User: The target is a copper chaperone from Marininema, possibly one domain of it: MAITVLNVKGMSCDHCKASITGALEKISGVDKVTVDIDAGIAIVEHQETISDINILKEAIEEQGYDVEEG

The starting binder is an antibody Fv: VH: QVQLVQSGAEVKKPGSSVKVSCKASGYKSSLPGINWVRQAPGQGLEWMGRISSLLGEADYNGKFKGRVTITADKSTSTAYMELSSLRSEDTAVYYCARFQRGPGASDYWGQGTLVTVSS VL: DIVMTQTPLSLPVTPGEPASISCRSSKSLVDSYGYTGLYWYLQKPGQSPQLLIYQASNRASGVPDRFSGSGSGTDFTLKISRVEAEDVGVYYCAQESEDSVTFGGGTKVEIK

Here is the predicted structure of the unmutated complex.
């Protein structure tokens, strides 16, 4: 089990949280998603078969949110 | 900084096909979701379809079902739109675009590709 | 299919005066995630479209605050509080649903 924390720009509402959570949960190997709107982060618990975190970033970006570096 | 750059203008005969490319640059991850929109001379905007490069899935405007194929190549950050069985009414500028769906993203459009269908 | 109806088709304006454009959809634009996928674009002569408003009422980055969007459900409005010469072009509303996108027919804004 691995944990990846992503900085997500511009989350402001429960719809944002639901959209991002739903997109990430569709990815094979994602176990749990926690979105903290106030902190601007998505916390993804996932299997180590997900070794390239860009798949997680792409899922968020496809919903219309930028993922900040660093 | 972020850009969608399209292939050049094309002149085609009726009954042939055209394939337009759209290369994303300045993105730090893979190719974003790409939409294709066309605009005939003096006319409005018409959505053709889109692709999710992450899932490899495409949605199409039913008007174009059977004639349009949208694909993506993640290794080159390039999306493609192929329109077959061309007719004169397919003469248009074809755009690729990333639509802004939420506050944390930016909207980007390619420069457009003129496709002229004439005999 | 969702039909987007824009009025007026042509809108001659005097600089400094307000302008208003209407867009109506054949179905409610609230998607399965609860947001309104309604957008406003401006296409200036010879340019690609540029986004003004996303989610019915939110200005895109760099868009002047003289532009505002309002409405919900099926009835939407774009307002320009004081039209400037640089605002000429064709305005489009657009909807994005789960599996389709539809543009309105456009409103040509011209200086009279």
């Amino acid at each position: 089990m691995a944990i990846t924390v992503l900085n997500v720009k511009g989350m402001s509402c429960d719809h944002c949280k639901a959209s991002i959570t739903g997109a990430l949960e569709k990815i094979s190997g994602v176990d749990k998603v926690t979105v903290d709107i106030d902190a601007g982060i998505a916390i993804v618990e996932h299997q180590e078969t997900i070794s390239d975190i860009n798949i997680l970033k792409e899922a968020i970006e496809e919903q219309g949110y930028d993922v900040e570096e660093g | 900084q972020v850009q969608l750059v399209q292939s050049g203008a094309e002149v085609k005969k009726p009954g042939s096909s055209v394939k337009v490319s759209c290369k994303a640059s300045g993105y730090k991850s893979s190719l974003p979701g790409i939409n294709w929109v066309r605009q005939a001379p003096g006319q409005g905007l018409e959505w053709m379809g889109r692709i999710s490069s992450l899932l490899g899935e495409a949605d199409y405007n039913g008007k174009f079902k059977g004639r349009v194929t949208i694909t993506a190549d993640k290794s080159t950050s390039t999306a493609y739109m192929e329109l077959s069985s061309l007719r004169s009414e397919d003469t248009a500028v074809y755009y690729c675009a990333r639509f802004q769906r939420g506050p944390g993203a930016s909207d980007y459009w390619g420069q457009g590709t003129l496709v002229t269908v004439s005999s | 299919d969702i039909v987007m109806t824009q009025t007026p088709l042509s809108l001659p304006v005097t600089p400094g005066e307000p302008a208003s454009i209407s867009c109506r959809s054949s179905k409610s634009l609230v998607d399965s995630y609860g947001y309104t996928g309604l957008y406003w674009y401006l296409q200036k002569p010879g340019q690609s479209p540029q986004l003004l408003i996303y989610q019915a009422s939110n200005r895109a980055s760099g868009v002047p605050d003289r532009f505002s969007g309002s409405g919900s459900g099926t009835d939407f409005t774009l307002k320009i509080s004081r039209v400037e010469a640089e605002d000429v072009g064709v305005y489009y509303c657009a909807q994005e649903s789960e599996d389709s996108v539809t543009f309105g027919g456009g409103t040509k804004v011209e200086i009279k």

Where is the site?

Reply: It spans helical target residues, including His15, Lys26, Glu58 and Glu62, and loop residues, including Lys9, Gly10, Ile27 and Gly64 through Asp66. The starting antibody has no reliable pose. All structures and binding changes here are computed predictions, unconfirmed by measurement. Numbering is sequential along each chain, and the incumbent is the best design so far.

User: The first step changes heavy-chain Ser29 to Gln and Ser52 to Asn, and light-chain Tyr33 to Glu, with no known contacts beforehand. Does it retain, exceed or fall short of the starting binding?

Reply: It is predicted to fall short, so the start remains the incumbent. There is still no dependable pose to explain why.

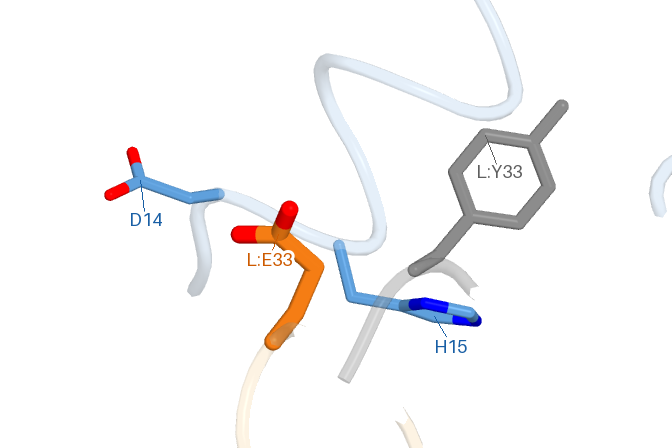
Light-chain Tyr33 to Glu is shown near target Asp14 and His15, with the old side chain gray, the new one orange and target residues blue. Here and below, any dashes link polar atoms that lie close in one sampled model; only those that persist from model to model count as bonds in the text.

User: If heavy-chain Leu55 to Phe is made in CDR-H2, again without known contacts, is the result stronger or weaker?

Reply: Stronger, by prediction, and the mutation is kept. A credible pose appears, with the ring against target Lys26 and Ile27. It probably anchors the loop on the isoleucine and the lysine's hydrocarbon stem.

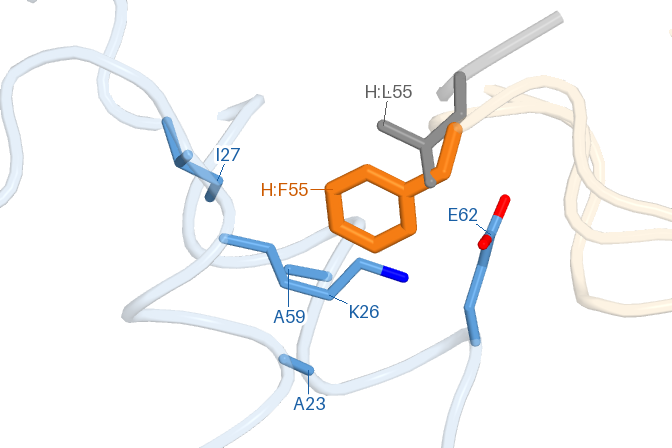
Heavy-chain Leu55 to Phe is shown with target Ala23, Lys26 and Ile27.

User: Next come heavy-chain Lys28 to Ser, Gln100 to Arg and Ala105 to Phe. The lysine grazes target Val67, the glutamine has no stable contact, and the alanine brushes target Gly64 through Asp66. Is this a better binder?

Reply: No, it is modelled as poorer, and the incumbent stays. The serine grazes target Glu61, the arginine forms a salt bridge with target Asp66, and the phenylalanine meets target Lys9. Losing the lysine may outweigh those gains, but this step cannot separate the effects.

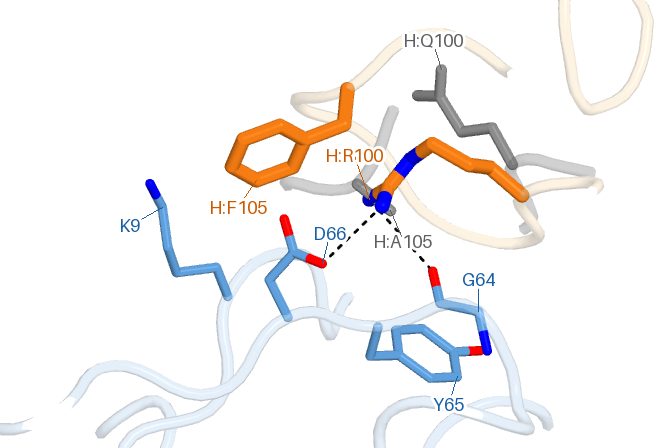
Heavy-chain Ala105 to Phe and Gln100 to Arg are shown with target Lys9 and Asp66.

User: Take heavy-chain Pro32 to Gly, Gln100 to Arg and Pro103 to Glu. The first proline skims target Glu62, the glutamine lacks a steady partner, and the second proline rests on target Gly10. Which describes this variant, stronger or weaker?

Reply: A stronger predicted binder, so all three carry forward. The glycine still skims target Glu62, the arginine pairs with target Asp66, and heavy-chain Glu103 and Arg101 make backbone-to-backbone hydrogen bonds with target Gly10 and Gly64, respectively. Heavy-chain Ser30 switches its hydrogen bond from target Glu58 to Glu61, while heavy-chain Ser29 loses target Glu58 and heavy-chain Arg98 loses its bridge to target Asp66. Removing prolines may let the loops settle, though no mutation earns credit alone.

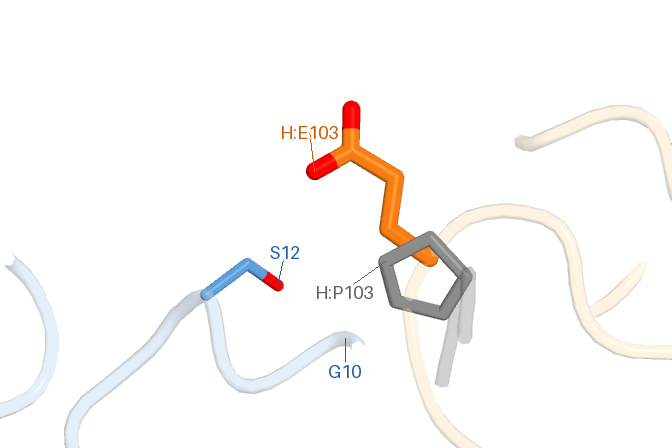
Heavy-chain Pro103 to Glu is shown with target Gly10 and Ser12.

User: Consider heavy-chain Ser53 to Glu and Phe55 to Val. The serine's backbone bonds to target Glu62, and the ring covers target Lys26 and Ile27. True or false: this outperforms the incumbent.

Reply: False, it is expected to underperform and is dropped. The backbone bond survives, but valine makes no lasting contact. Heavy-chain Glu57 loses its salt bridge to target Lys26, and heavy-chain Ser30 and Leu54 lose contacts too. Valine is probably too short, and the added glutamate may be repelled by this acidic helix.

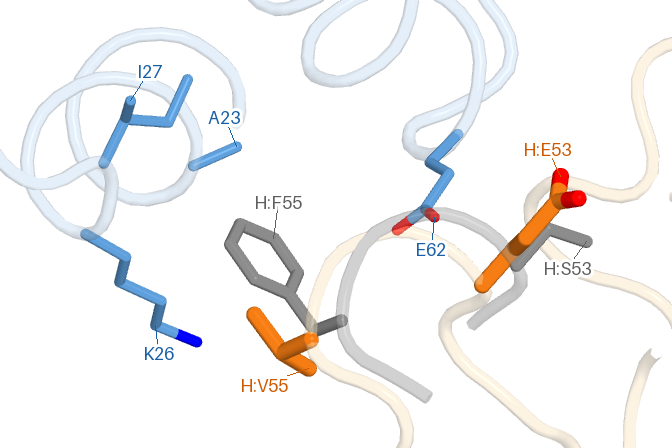
Heavy-chain Phe55 to Val and Ser53 to Glu are shown with target Lys26, Ile27 and Glu62.

User: Now take heavy-chain Arg98 to Leu and Phe99 to Glu, with light-chain Tyr35 to His. The first two graze target Glu61 and Gly64, respectively, and the tyrosine lies against target His15. Statement: this impairs recognition. True?

Reply: True, predicted recognition is severely impaired, and the incumbent stands. No reliable pose remains, so the cause is uncertain, although shifting CDR-H3 toward negative charge may suit the acidic surface poorly.

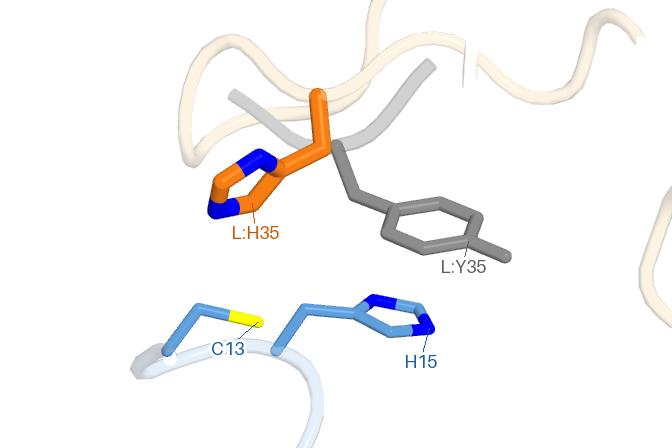
Light-chain Tyr35 to His is shown with target Cys13 and His15.

User: With heavy-chain Gly33 to Leu and Ala105 to Phe, the old glycine only brushes target Glu62 and the alanine has no settled contact. Does binding match, exceed or fall short of the incumbent's?

Reply: It exceeds it in the prediction, and both are kept. The leucine presses against target Glu62, and the phenylalanine against target Lys9 and Asp66. Both plausibly fill space that the small residues leave empty.

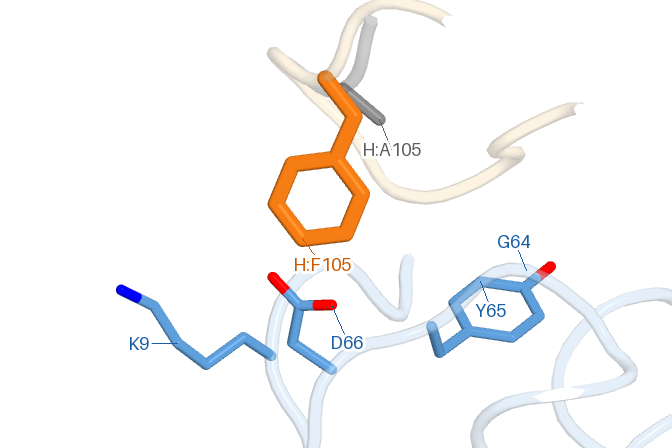
Heavy-chain Ala105 to Phe is shown with target Lys9, Tyr65 and Asp66.

User: If heavy-chain Phe55 to Leu removes the ring from target Lys26 and Ile27, would you call the result stronger or weaker?

Reply: Much weaker, as modelled, so phenylalanine stays. Leucine holds no steady contact, and the bridge from heavy-chain Glu57 to target Lys26 disappears, as it does with valine. Hydrophobicity alone seems insufficient; the ring's reach may also position the lysine for that bridge.

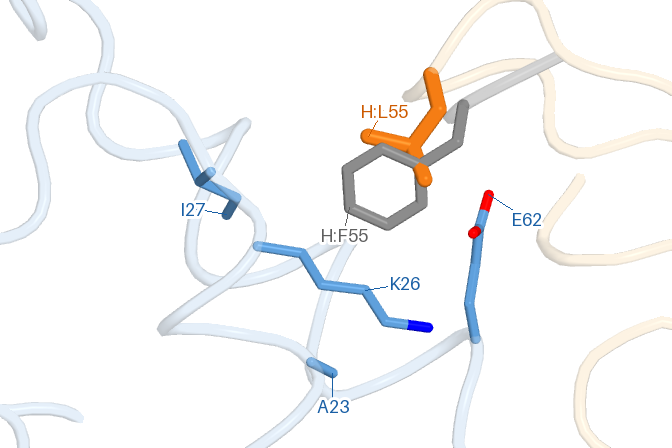
Heavy-chain Phe55 to Leu is shown with target Ala23, Lys26 and Ile27.

User: Heavy-chain Leu54 to Ile alters a residue nestled against target Ile55, Glu58 and Ala59, its backbone bonded to target Glu62. Is this version better?

Reply: No, it is a poorer binder by prediction, and leucine stays. Isoleucine keeps the backbone bond but trades packing on target Ala59 for Glu62, and heavy-chain Arg101 stops resting against target Gly64. Branching nearer the backbone probably fits this spot less well.

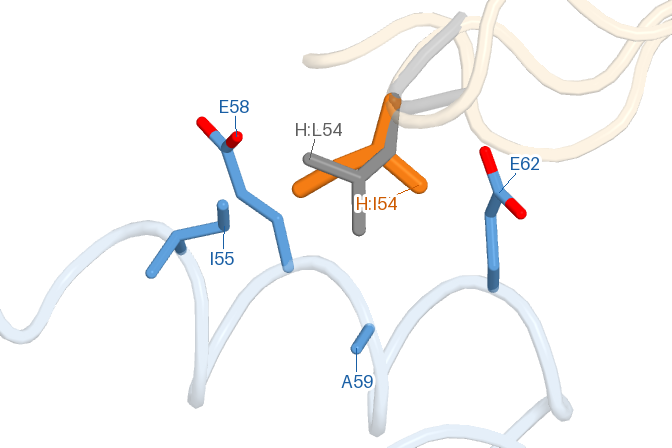
Heavy-chain Leu54 to Ile is shown with target Ile55, Glu58, Ala59 and Glu62.

User: Heavy-chain Leu54 to His replaces that same leucine, alongside heavy-chain Arg98 to Lys, where the arginine grazes target Glu61. Which fits this variant, stronger or weaker?

Reply: A far weaker predicted binder, and neither is kept. Histidine retains the leucine's partners and adds hydrogen bonds to target Glu58 and the backbone of target Ile55, while the lysine finds no stable partner. The contacts don't explain the drop; burying a polar ring may cost more than its bonds repay.

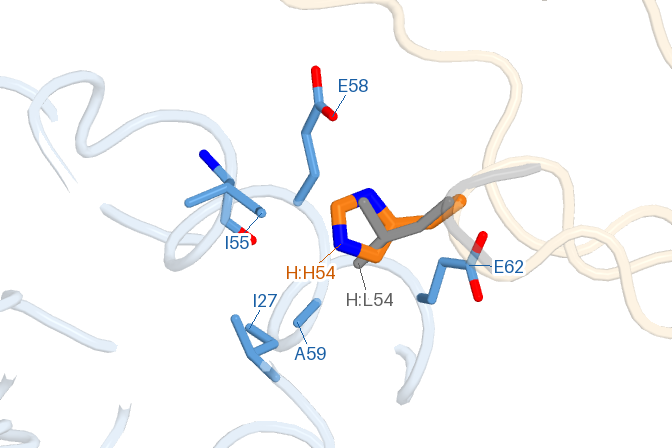
Heavy-chain Leu54 to His is shown with target Ile55, Glu58 and Ala59.

User: Next are heavy-chain Gly32 to Asn and light-chain Asp31 to Tyr and Tyr35 to Ser. The glycine skims target Glu62, while the aspartate hydrogen-bonds to target His15 and the old tyrosine leans on it. True or false: this outperforms the incumbent.

Reply: False, it is computed to underperform badly and is discarded. The antibody can no longer be placed reliably. Replacing two partners of target His15 is a plausible cause, though the glycine may matter too.

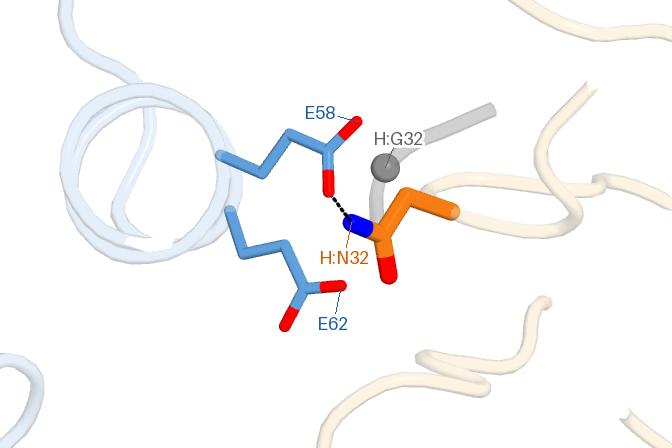
Heavy-chain Gly32 to Asn is shown with target Glu58 and Glu62.

User: Take heavy-chain Phe105 to Tyr and light-chain Tyr35 to Lys. The phenylalanine sits on target Lys9 and Asp66, the old tyrosine on target His15. Statement: recognition suffers. True?

Reply: True, it suffers greatly in the model, so the incumbent holds. The pose shifts, leaving the new tyrosine grazing target Ser12 and Cys16 and the lysine against target Ser12 and Cys13. Light-chain Asp31 and Tyr33 both lose target His15, and the aspartate bonds to the backbone of target Asp14, close to its like charge. Either mutation could be dislodging the light chain's grip.

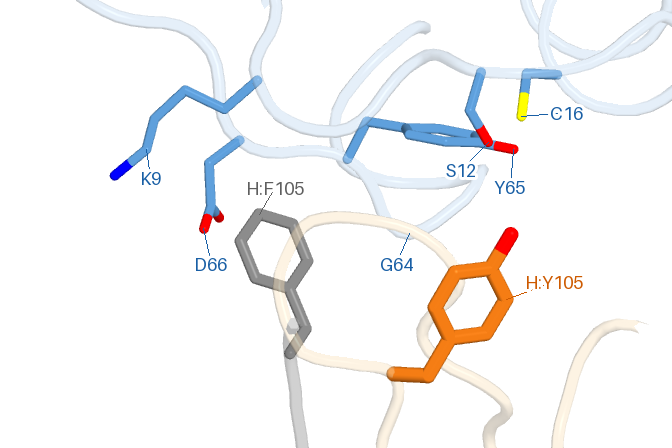
Heavy-chain Phe105 to Tyr is shown with target Lys9, Ser12, Cys16 and Asp66.

User: Consider heavy-chain Ser52 to Asp, Arg101 to Ile and Gly102 to Ser. The old serine hydrogen-bonds to target Glu62, the other two pair backbones with target Gly64, and the arginine also lies on target Gly64 and Tyr65. Does this retain, exceed or fall short of the incumbent's binding?

Reply: It falls far short by prediction and is set aside. No trustworthy pose remains. Aspartate may repel target Glu62, and the other mutations may distort the backbone pairing.

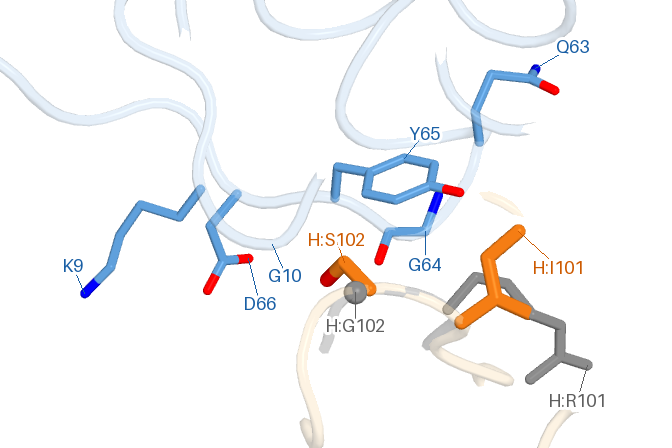
Heavy-chain Gly102 to Ser and Arg101 to Ile are shown with target Gly64 and Tyr65.

User: Suppose heavy-chain Lys28 to Thr and Phe99 to Asp are made. The lysine now forms a salt bridge with target Glu69, and the phenylalanine brushes target Gly64. Stronger or weaker?

Reply: Much weaker, as computed, and both are dropped. Threonine has no steady partner, and aspartate grazes target Glu62. Heavy-chain Arg100 gains packing on target Gly64, but heavy-chain Arg101 and Gly102 lose contacts there, and heavy-chain Leu54 leaves target Ile55. Removing a positive charge while adding a negative one probably hurts against this acidic face.

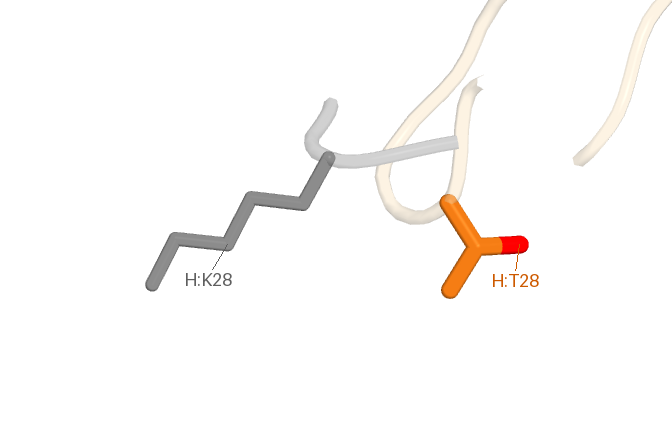
Heavy-chain Lys28 to Thr is shown, with no target residue close enough to draw.

User: Heavy-chain Leu54 to Tyr replaces the leucine lying against target Ile55, Glu58 and Ala59. Is that a better binder?

Reply: No, it is predicted to be far poorer, and leucine remains. Tyrosine touches target Ile27, Glu58 and Ala59 and hydrogen-bonds to the backbone of target Ile55, while heavy-chain Phe55 and Arg98 gain contacts. Those gains don't account for the result; the ring may be too bulky or polar here.

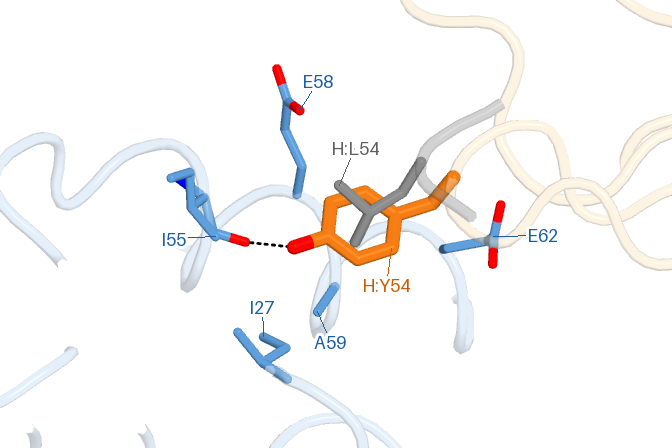
Heavy-chain Leu54 to Tyr is shown with target Ile27, Ile55, Glu58 and Ala59.

User: Light-chain Ser100 to Thr changes a CDR-L3 residue with no stable target contact. Which describes it better, stronger or weaker?

Reply: A stronger binder in the prediction, and it becomes the incumbent. Threonine has no stable target contact either, so the contacts offer no explanation.

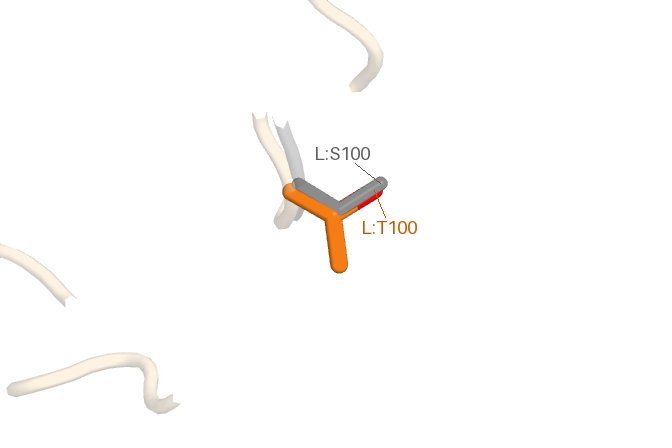
Light-chain Ser100 to Thr is shown, with no target residue near enough to draw.

User: Heavy-chain Leu54 to Tyr recurs on this incumbent, where the leucine has the same partners. True or false: it outperforms the incumbent.

Reply: False, it is again expected to underperform by a wide margin and is rejected. Tyrosine bonds to the backbone of target Ile55, but heavy-chain Ser30, Glu103 and Phe105 lose contacts with target Glu61, Gly10 and Lys9, respectively. Accommodating the ring may disturb distant parts of the interface.

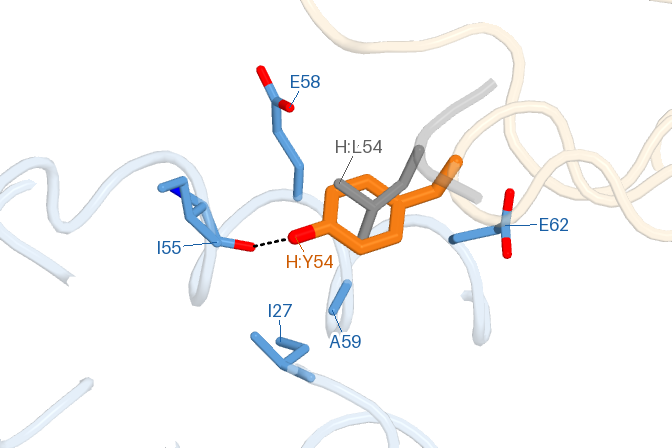
Heavy-chain Leu54 to Tyr is shown with target Ile55, Glu58, Ala59 and Glu62.

User: Which design is best overall?

Reply: It carries heavy-chain Pro32 to Gly, Gly33 to Leu, Leu55 to Phe, Gln100 to Arg, Pro103 to Glu and Ala105 to Phe, plus light-chain Ser100 to Thr. Its interface is modelled with confidence, and its predicted binding is far better than the start's.

Its sequence is: VH: QVQLVQSGAEVKKPGSSVKVSCKASGYKSSLGLINWVRQAPGQGLEWMGRISSLFGEADYNGKFKGRVTITADKSTSTAYMELSSLRSEDTAVYYCARFRRGEGFSDYWGQGTLVTVSS VL: DIVMTQTPLSLPVTPGEPASISCRSSKSLVDSYGYTGLYWYLQKPGQSPQLLIYQASNRASGVPDRFSGSGSGTDFTLKISRVEAEDVGVYYCAQESEDTVTFGGGTKVEIK

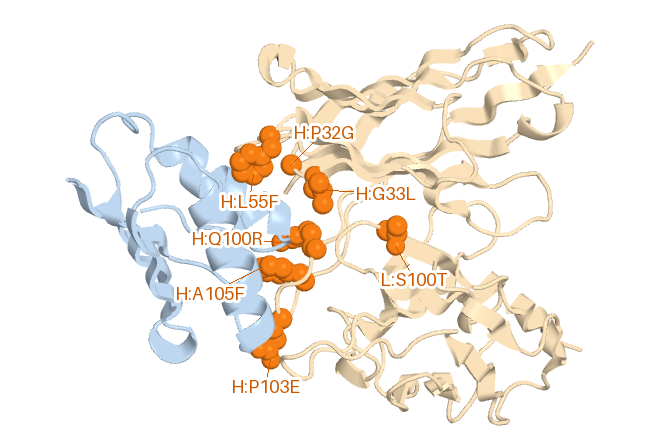
The whole final complex is shown with the target pale blue, the binder pale orange and side chains that differ from the start as orange spheres.

User: What does this target want from a binder?

Reply: The predictions most clearly favor closely fitted hydrophobic residues in CDR-H2: aromatic heavy-chain Phe55 on target Lys26 and Ile27, and heavy-chain Leu54 on target Ile55, Glu58 and Ala59. Combined mutations also support bulky heavy-chain Leu33 on target Glu62 and heavy-chain Phe105 on target Lys9, Tyr65 and Asp66.

Around these, they favor complementary charges, with heavy-chain Lys28, Glu57, Lys74 and Arg100 facing target Glu69, Lys26, Glu58 and Asp66, respectively. Small, polar heavy-chain Ser52 and Ser53 bond to target Glu62, the CDR-H3 backbone pairs with target Gly10 and Gly64, and light-chain Asp31, Tyr33 and Tyr35 surround target His15.

They disfavor smaller side chains at heavy-chain position 55 and polar rings or beta-branching at heavy-chain position 54. Less certainly, since those mutations come in groups, they disfavor new acids near target Glu62 and removing the partners of target His15. Extra hydrogen bonds alone do not ensure better predicted binding.